A tryptophan on a helix, with valine, methionine and phenylalanine nearby, marks the site considered here on a phage tail protein from Actinomycetes. Beside this hydrophobic patch runs a strand of the target.

The target sequence is: MALSVSSMLALTLRFHVSVDGVDLGGWARCKGLAVKFNPVKVKEGANYLYEPLLPGHLEYPEVTLERAMDKAGAESVQKWLRGRANGWVQSMFGAPGGTAQITLYDARAQEVSSWQLRNVYPSAWKGPDLDAMTLGIAIESLTLVHEGFL

The starting minibinder, 67 residues long, is: SSSRRFRLSPATRAKLRRFMRERGIDSLEGFSADELAELADAFAELPDVDEDEARNFALFLDILFGL

Predicted complex (target, then binder):
């Protein structure tokens, strides 16, 4: 079980994250909650003066979560990774991924915003490193790909 | 309990998808540790897979399957 919202906020972990009900705890930074529009260019035969654009498809950048290394939190993520192992292989062939919920809290523990990401898969993880912990604060990071917002 | 990390870039994921499809693999359920090691070695031998991509796939399997 990850920290309570109060405990998260005391540690400046403003984002709470879960995937398919698995609590991944609080995170200090969250990057990439965005969408990119990619207009489709259409070439017209002898037209040399401009290139018309059509609506394209949406692209969703990877979402990167970062926090100061915490053994319990990293073990939670590692356990989630292992529990989903075969499902992530299958997702390479179009099987649906999990649903992530990311919730941002203010200093008074009130929800500022919440995002639900569909078809979530891990694309990178940096877990605990004993050398980094003995030399100072290490940053844990988890990078997720997804196929849009719900 | 030990430190773990991996990164599967979009390019690496595309190569893995092709690699798995060409070998008829849509699930790793029931693969032994030896079979997973052989799979990692086979991926590493592909001509368009670099050393970092090969290493990241091996680390991915280690984390996911507890090798």
């Amino acid at each position: 079980m990850a920290l309570s919202v109060s405990s998260m906020l005391a540690l400046t972990l403003r984002f709470h994250v879960s995937v398919d009900g698995v609590d991944l705890g609080g995170w200090a930074r969250c990057k990439g909650l965005a969408v990119k529009f990619n207009p489709v260019k259409v070439k017209e035969g002898a037209n040399y003066l401009y290139e018309p654009l059509l609506p394209g498809h949406l692209e969703y950048p990877e979402v990167t979560l970062e926090r100061a290394m915490d053994k319990a939190g990293a073990e939670s993520v590692q356990k989630w990774l292992r529990g989903r192992a075969n499902g992530w292989v299958q997702s390479m062939f179009g099987a649906p991924g999990g649903t992530a919920q990311i919730t941002l809290y203010d200093a008074r523990a009130q929800e500022v915003s919440s995002w639900q990401l569909r078809n979530v898969y891990p694309s990178a993880w940096k877990g605990p490193d004993l050398d980094a912990m003995t030399l100072g604060i290490a940053i844990e990071s988890l990078t997720l790909v997804h196929e849009g917002f719900l | 309990s030990s430190s773990r990390r991996f990164r599967l870039s979009p390019a690496t994921r595309a190569k893995l998808r092709r690699f798995m499809r060409e070998r008829g693999i849509d699930s790793l359920e029931g693969f032994s540790a030896d079979e997973l090691a052989e799979l990692a070695d086979a991926f590493a031998e592909l001509p368009d897979v670099d050393e970092d991509e090969a290493r990241n796939f091996a680390l991915f399997l280690d984390i996911l399957f507890g090798l």

All structures and binding effects described here come from computation, and none is an experimental result.

At the start, binder R4, F6 and L8 form backbone hydrogen bonds with target G127, W125 and S123, respectively. The binder's first and third helices and a loop meet the target's helical stretch around that tryptophan, W88. Every replacement is in the binder, and each mutant is made from, and compared with, the running best.

Q: What does S3->N/R17->W do, in the opening loop and first helix?

A: Predicted binding is essentially unchanged, so the start is kept. N3 leaves target D129, and W17 still rests against target M92 but loses the hydrogen bond to its backbone. New packing elsewhere, on target W88 and L81, may compensate.

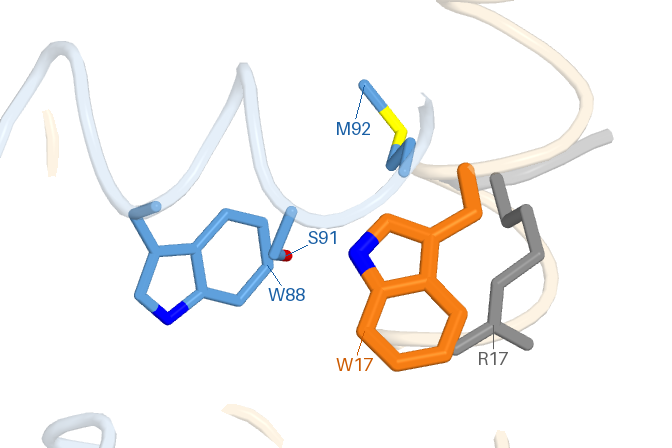
R17->W near target W88, S91 and M92, with the old side chain gray, the new one orange and target residues blue. Here and below, any dashes link polar atoms that lie close in one sampled model; a bond that most other predictions lack is treated as absent in the text.

Q: How does S3->P/R4->N fare in the opening loop?

A: The calculation disfavors it. S3 had touched target D129, while R4 lay against target W125 and bonded to G127. The mutant cannot be placed reliably, and the two effects cannot be separated.

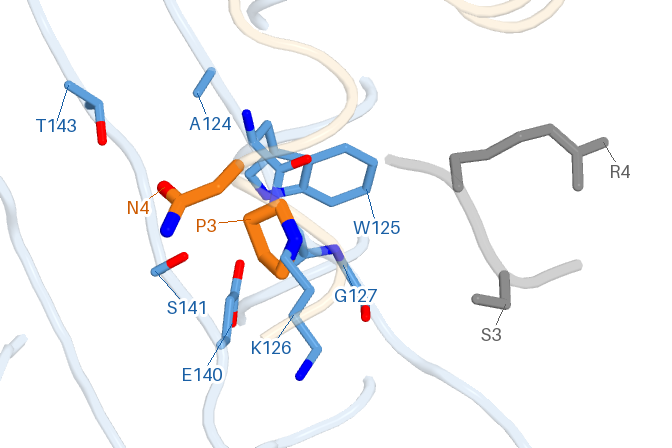
S3->P/R4->N overlaid on the earlier pose, near target W125, K126 and G127.

Q: What about R21->I/E29->R, in the first helix and the loop after it?

A: Predicted binding is reduced. R21 had only grazed target F93, and E29 hydrogen-bonded to target N86 through its backbone. With no dependable model of the new complex, the cause stays open.

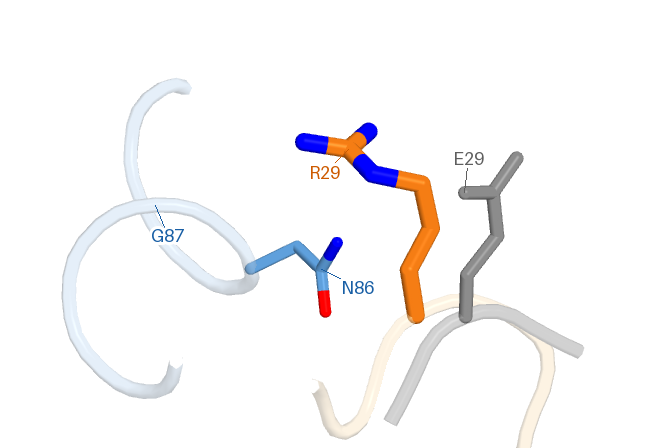
E29->R overlaid on the earlier pose, beside target N86 and G87.

Q: What follows from M20->F in the first helix?

A: Predicted binding is improved, and this mutant becomes the running best. Methionine reached only target F93, whereas phenylalanine meets W88, V89, M92 and F93. Its broad, rigid ring probably fills the hydrophobic patch better. Binder L8 and F60 also settle against target W88, although binder R4 slips off target W125.

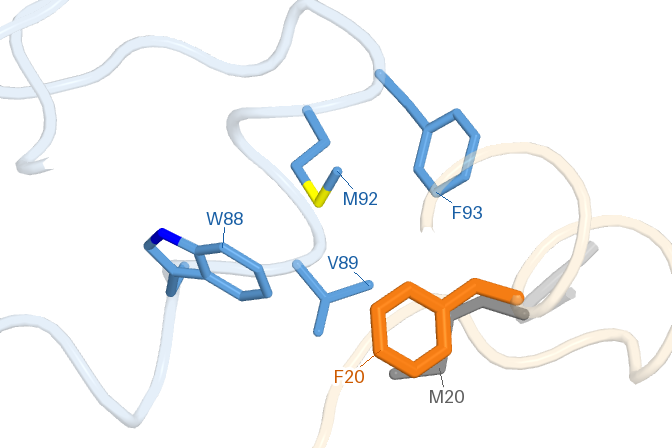
M20->F among target W88, V89, M92 and F93.

Q: How does R13->K, in the same helix, compare?

A: It is predicted to be damaging. Arginine forms a salt bridge with target E62 and leans on S123, while lysine makes only glancing contacts. Positive charge alone seems insufficient without arginine's reach and forked tip.

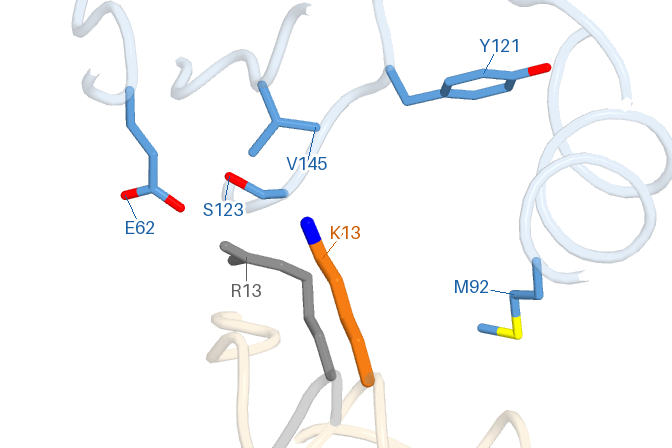
R13->K near target E62, M92, S123 and V145.

Q: What does R4->N do by itself?

A: Predicted binding is reduced, and no trustworthy pose emerges. R4 bonds to target G127 through its backbone and sits near the like-charged target R82. Removing that charge might be expected to help, so these contacts do not explain the loss.

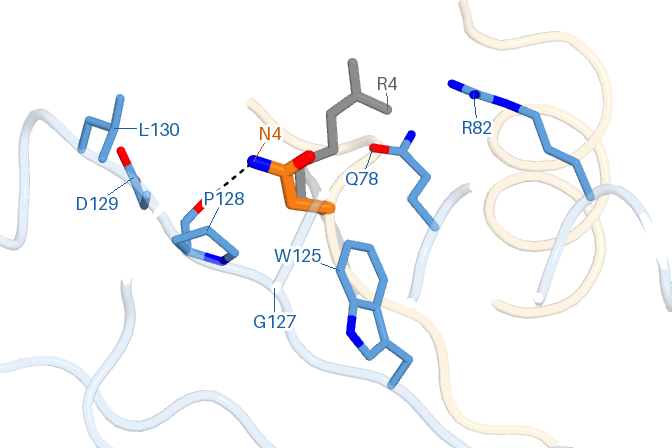
R4->N near target R82, W125 and G127.

Q: What happens with F20->I?

A: This mutant is disfavored by the calculation. Of the ring's partners on the target, isoleucine keeps only F93, and binder I63 loses its backbone hydrogen bond to target R82. Despite new contacts with target Q78 and N86 elsewhere, a short, branched side chain apparently covers too little of the patch.

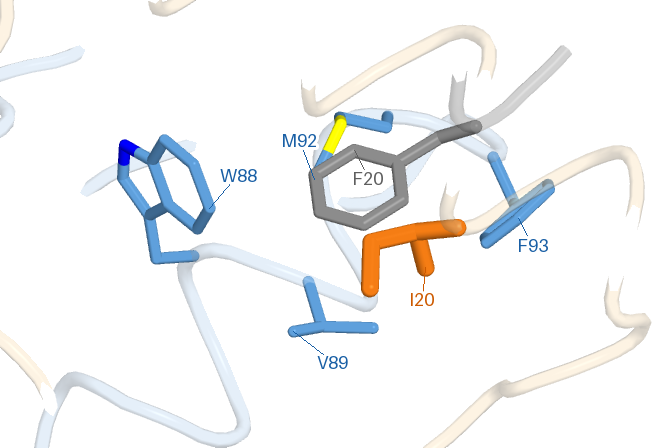
F20->I facing target W88, V89, M92 and F93.

Q: And with F20->E?

A: Predicted binding is reduced. Glutamate merely brushes target W88 and F93, binder L8 and F60 come away from W88, and binder R17 loses its hydrogen bond to target M92. A charged group is probably ill suited to this oily surface.

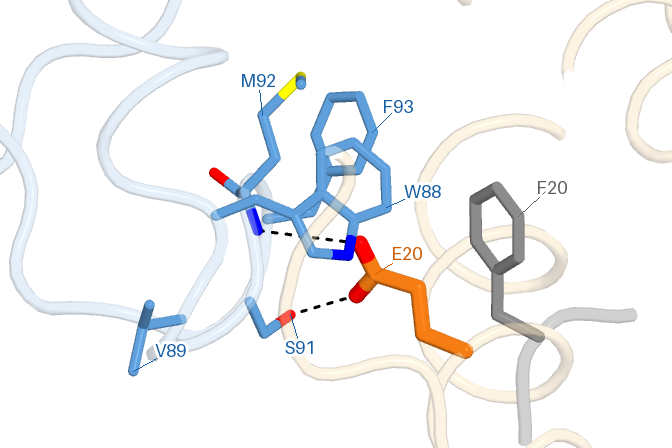
F20->E beside target W88, V89, M92 and F93.

Q: How does R5->L/I25->T fare, in the strand and a loop?

A: It is strongly disfavored by the calculation, and its placement is uncertain. R5 had lain against target K126 despite their shared charge, and I25 skimmed target V89 and F93. Those contacts offer no clear reason for so large a drop.

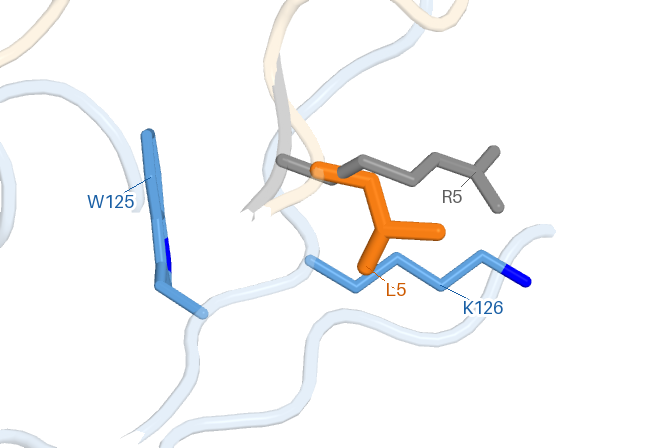
R5->L next to target W125 and K126.

Q: What comes of F6->L/F60->A, in the strand and third helix?

A: Predicted binding is greatly reduced, with no reliable pose. F6 had spanned target L81 and S123 through W125, while F60 met target W88. Removing both rings plausibly hollows out the interface, though neither replacement can be blamed alone.

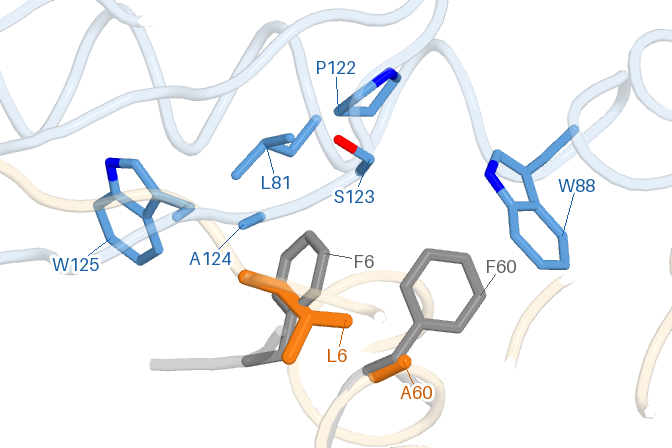
F6->L/F60->A overlaid on the earlier pose, near target L81, W88 and W125.

Q: What about R4->T/F6->I?

A: The pair is predicted to be very damaging, leaving the binder without a credible placement. Both original residues pair with the target backbone, at G127 and W125. Threonine and isoleucine could in principle make those bonds too, which suggests that side chains matter along this stretch.

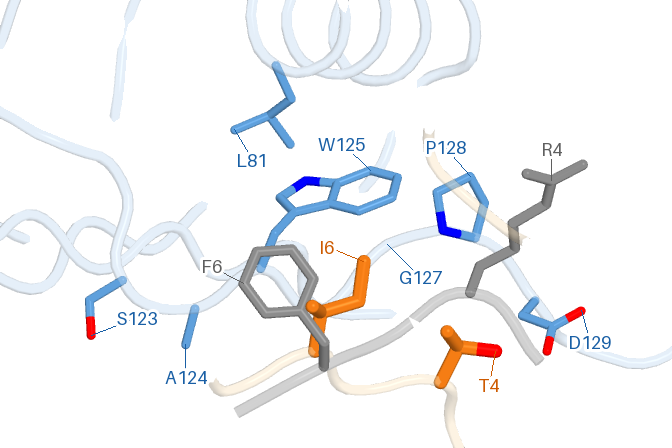
R4->T/F6->I near target L81, W125 and G127.

Q: What is the effect of R13->N/L28->V, in the first helix and following loop?

A: Predicted binding is sharply reduced, and the new contacts cannot be read with confidence. Neutral asparagine cannot keep the salt bridge to target E62, and valine may not reach target V89 as leucine did. Either could contribute.

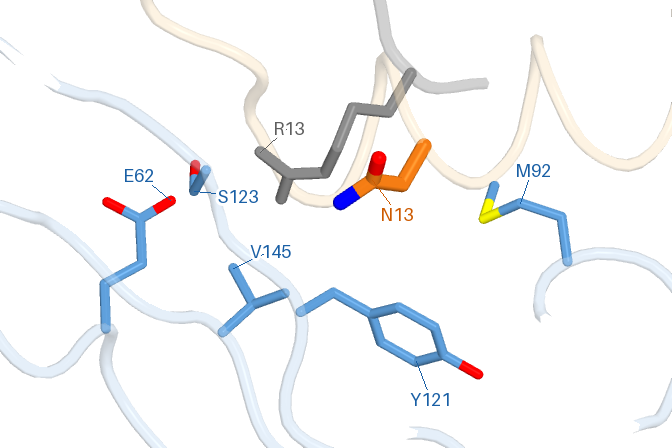
R13->N near target E62, M92 and S123.

Q: How does R21->A/L28->G compare?

A: It is predicted to be tolerated, and the running best stays as it is. Alanine still touches target F93, while glycine gives up most of leucine's contact with target V89. Packing gained elsewhere, on target L81, W88 and M92, may offset that loss.

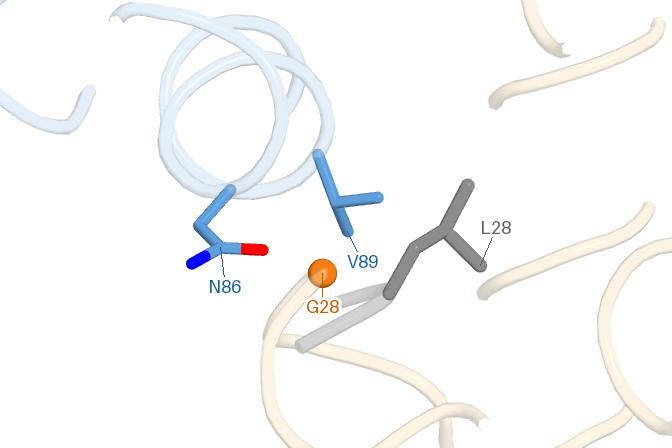
L28->G beside target N86 and V89.

Q: What does R17->N do in the first helix?

A: The calculation disfavors it. Arginine hydrogen-bonds to the backbone of target M92 and lies against F93, but asparagine scarcely reaches either. Since a mutant carrying tryptophan here is tolerated, size may count for more than charge.

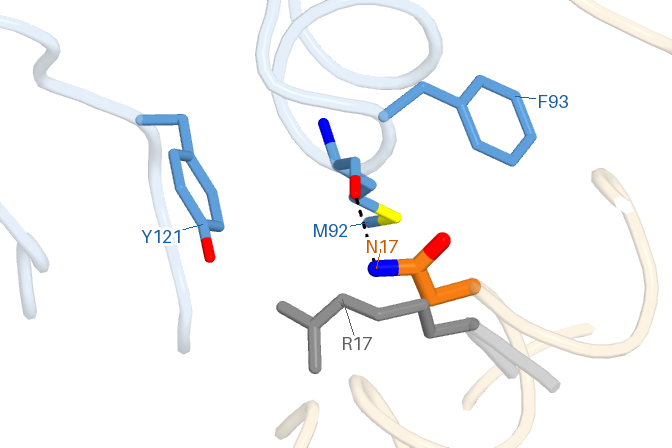
R17->N near target M92, F93 and Y121.

Q: What follows from R13->K/E29->A?

A: Predicted binding is greatly reduced, with no dependable pose. R13 had paired with target E62, and E29 rested on target N86. R13->K alone costs less, so trimming E29 appears to add to the harm, at least alongside lysine.

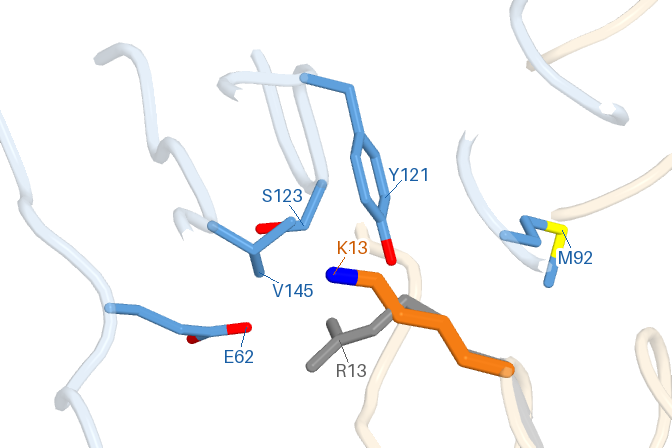
R13->K overlaid on the earlier pose, near target E62 and S123.

Q: What happens with R7->D in the strand?

A: It is strongly favored by the calculation and becomes the running best. Aspartate keeps the contact with target A124 but gives up a salt bridge to target E62. Meanwhile, binder R4 regains its packing on target W125 and is no longer close to the positive target R82. That shift may help, but the contacts do not fully explain so large a gain.

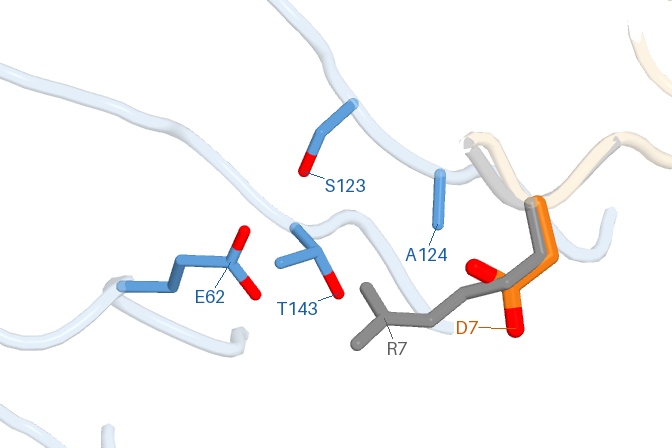
R7->D near target E62, S123 and A124.

Q: How does F60->Y fare in the third helix?

A: It is predicted to be very damaging. Tyrosine keeps little of phenylalanine's contact with target W88. Binder R13 and L16 now meet W88, while binder R17 loses its hold on target M92 and F93. The added hydroxyl probably fits poorly in this nonpolar space.

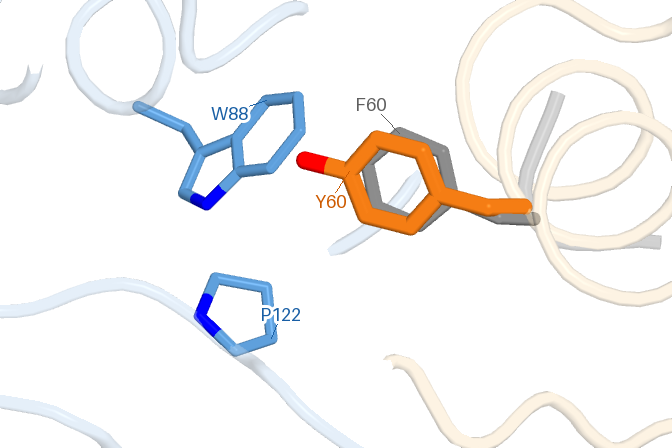
F60->Y beside target W88 and P122.

Q: What about L64->F, one turn along?

A: Predicted binding is greatly reduced, and the complex cannot be modelled confidently. Leucine fits against target L81 and A85, where a larger, stiffer ring may lack room.

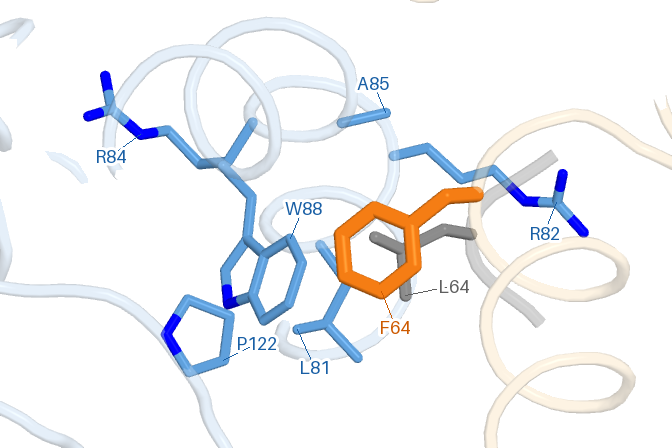
L64->F among target L81, A85 and W88.

Q: What does S3->E/S27->Q do, in two separate loops?

A: It is predicted to be advantageous, and both replacements are carried forward. E3 loses serine's faint contact with target P128 and D129. Q27 trades a hydrogen bond to the backbone of target N86 for packing on Q90, and binder R13 gains contact with target M92. Glutamine's reach may help, but neither replacement is tested alone.

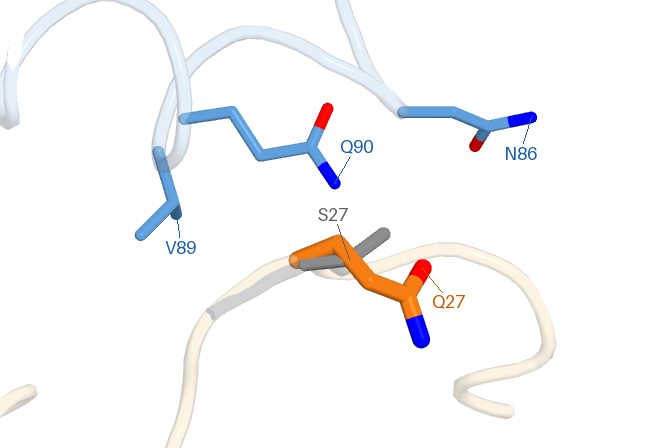
S27->Q near target N86, V89 and Q90.

The best design overall carries S3->E/R7->D/M20->F/S27->Q. Its predicted binding is much improved over the start, and its interface is modelled with confidence.

Its sequence is: SSERRFDLSPATRAKLRRFFRERGIDQLEGFSADELAELADAFAELPDVDEDEARNFALFLDILFGL

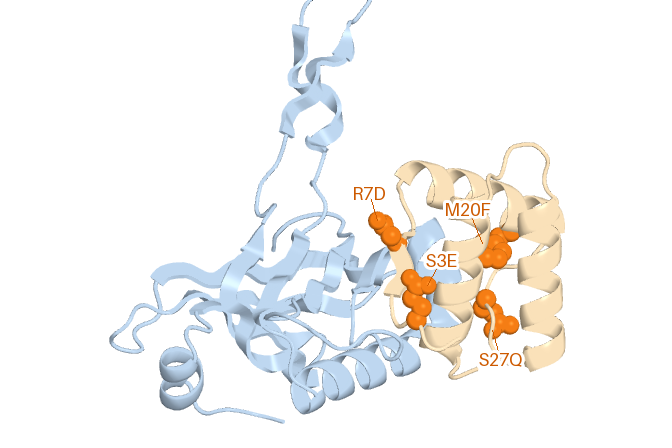
The whole final complex, with the target pale blue, the binder pale orange and side chains that differ from the start as orange spheres.

For this target, the predictions favor a binder that pairs its backbone with target S123, W125 and G127 while covering the hydrophobic surface from L81 to F93. On the binder, they favor phenylalanine at 20 and 60, leucine at 64, arginine at 4, arginine at 13 to reach target E62, and a long side chain at 17. Aspartate is preferred to arginine at 7. Keeping F6 and adding E3 and Q27 are supported only by paired replacements.

The predictions weigh against isoleucine or glutamate at binder position 20, a hydroxyl on the ring at 60, phenylalanine at 64, and shorter side chains at 4, 13 or 17.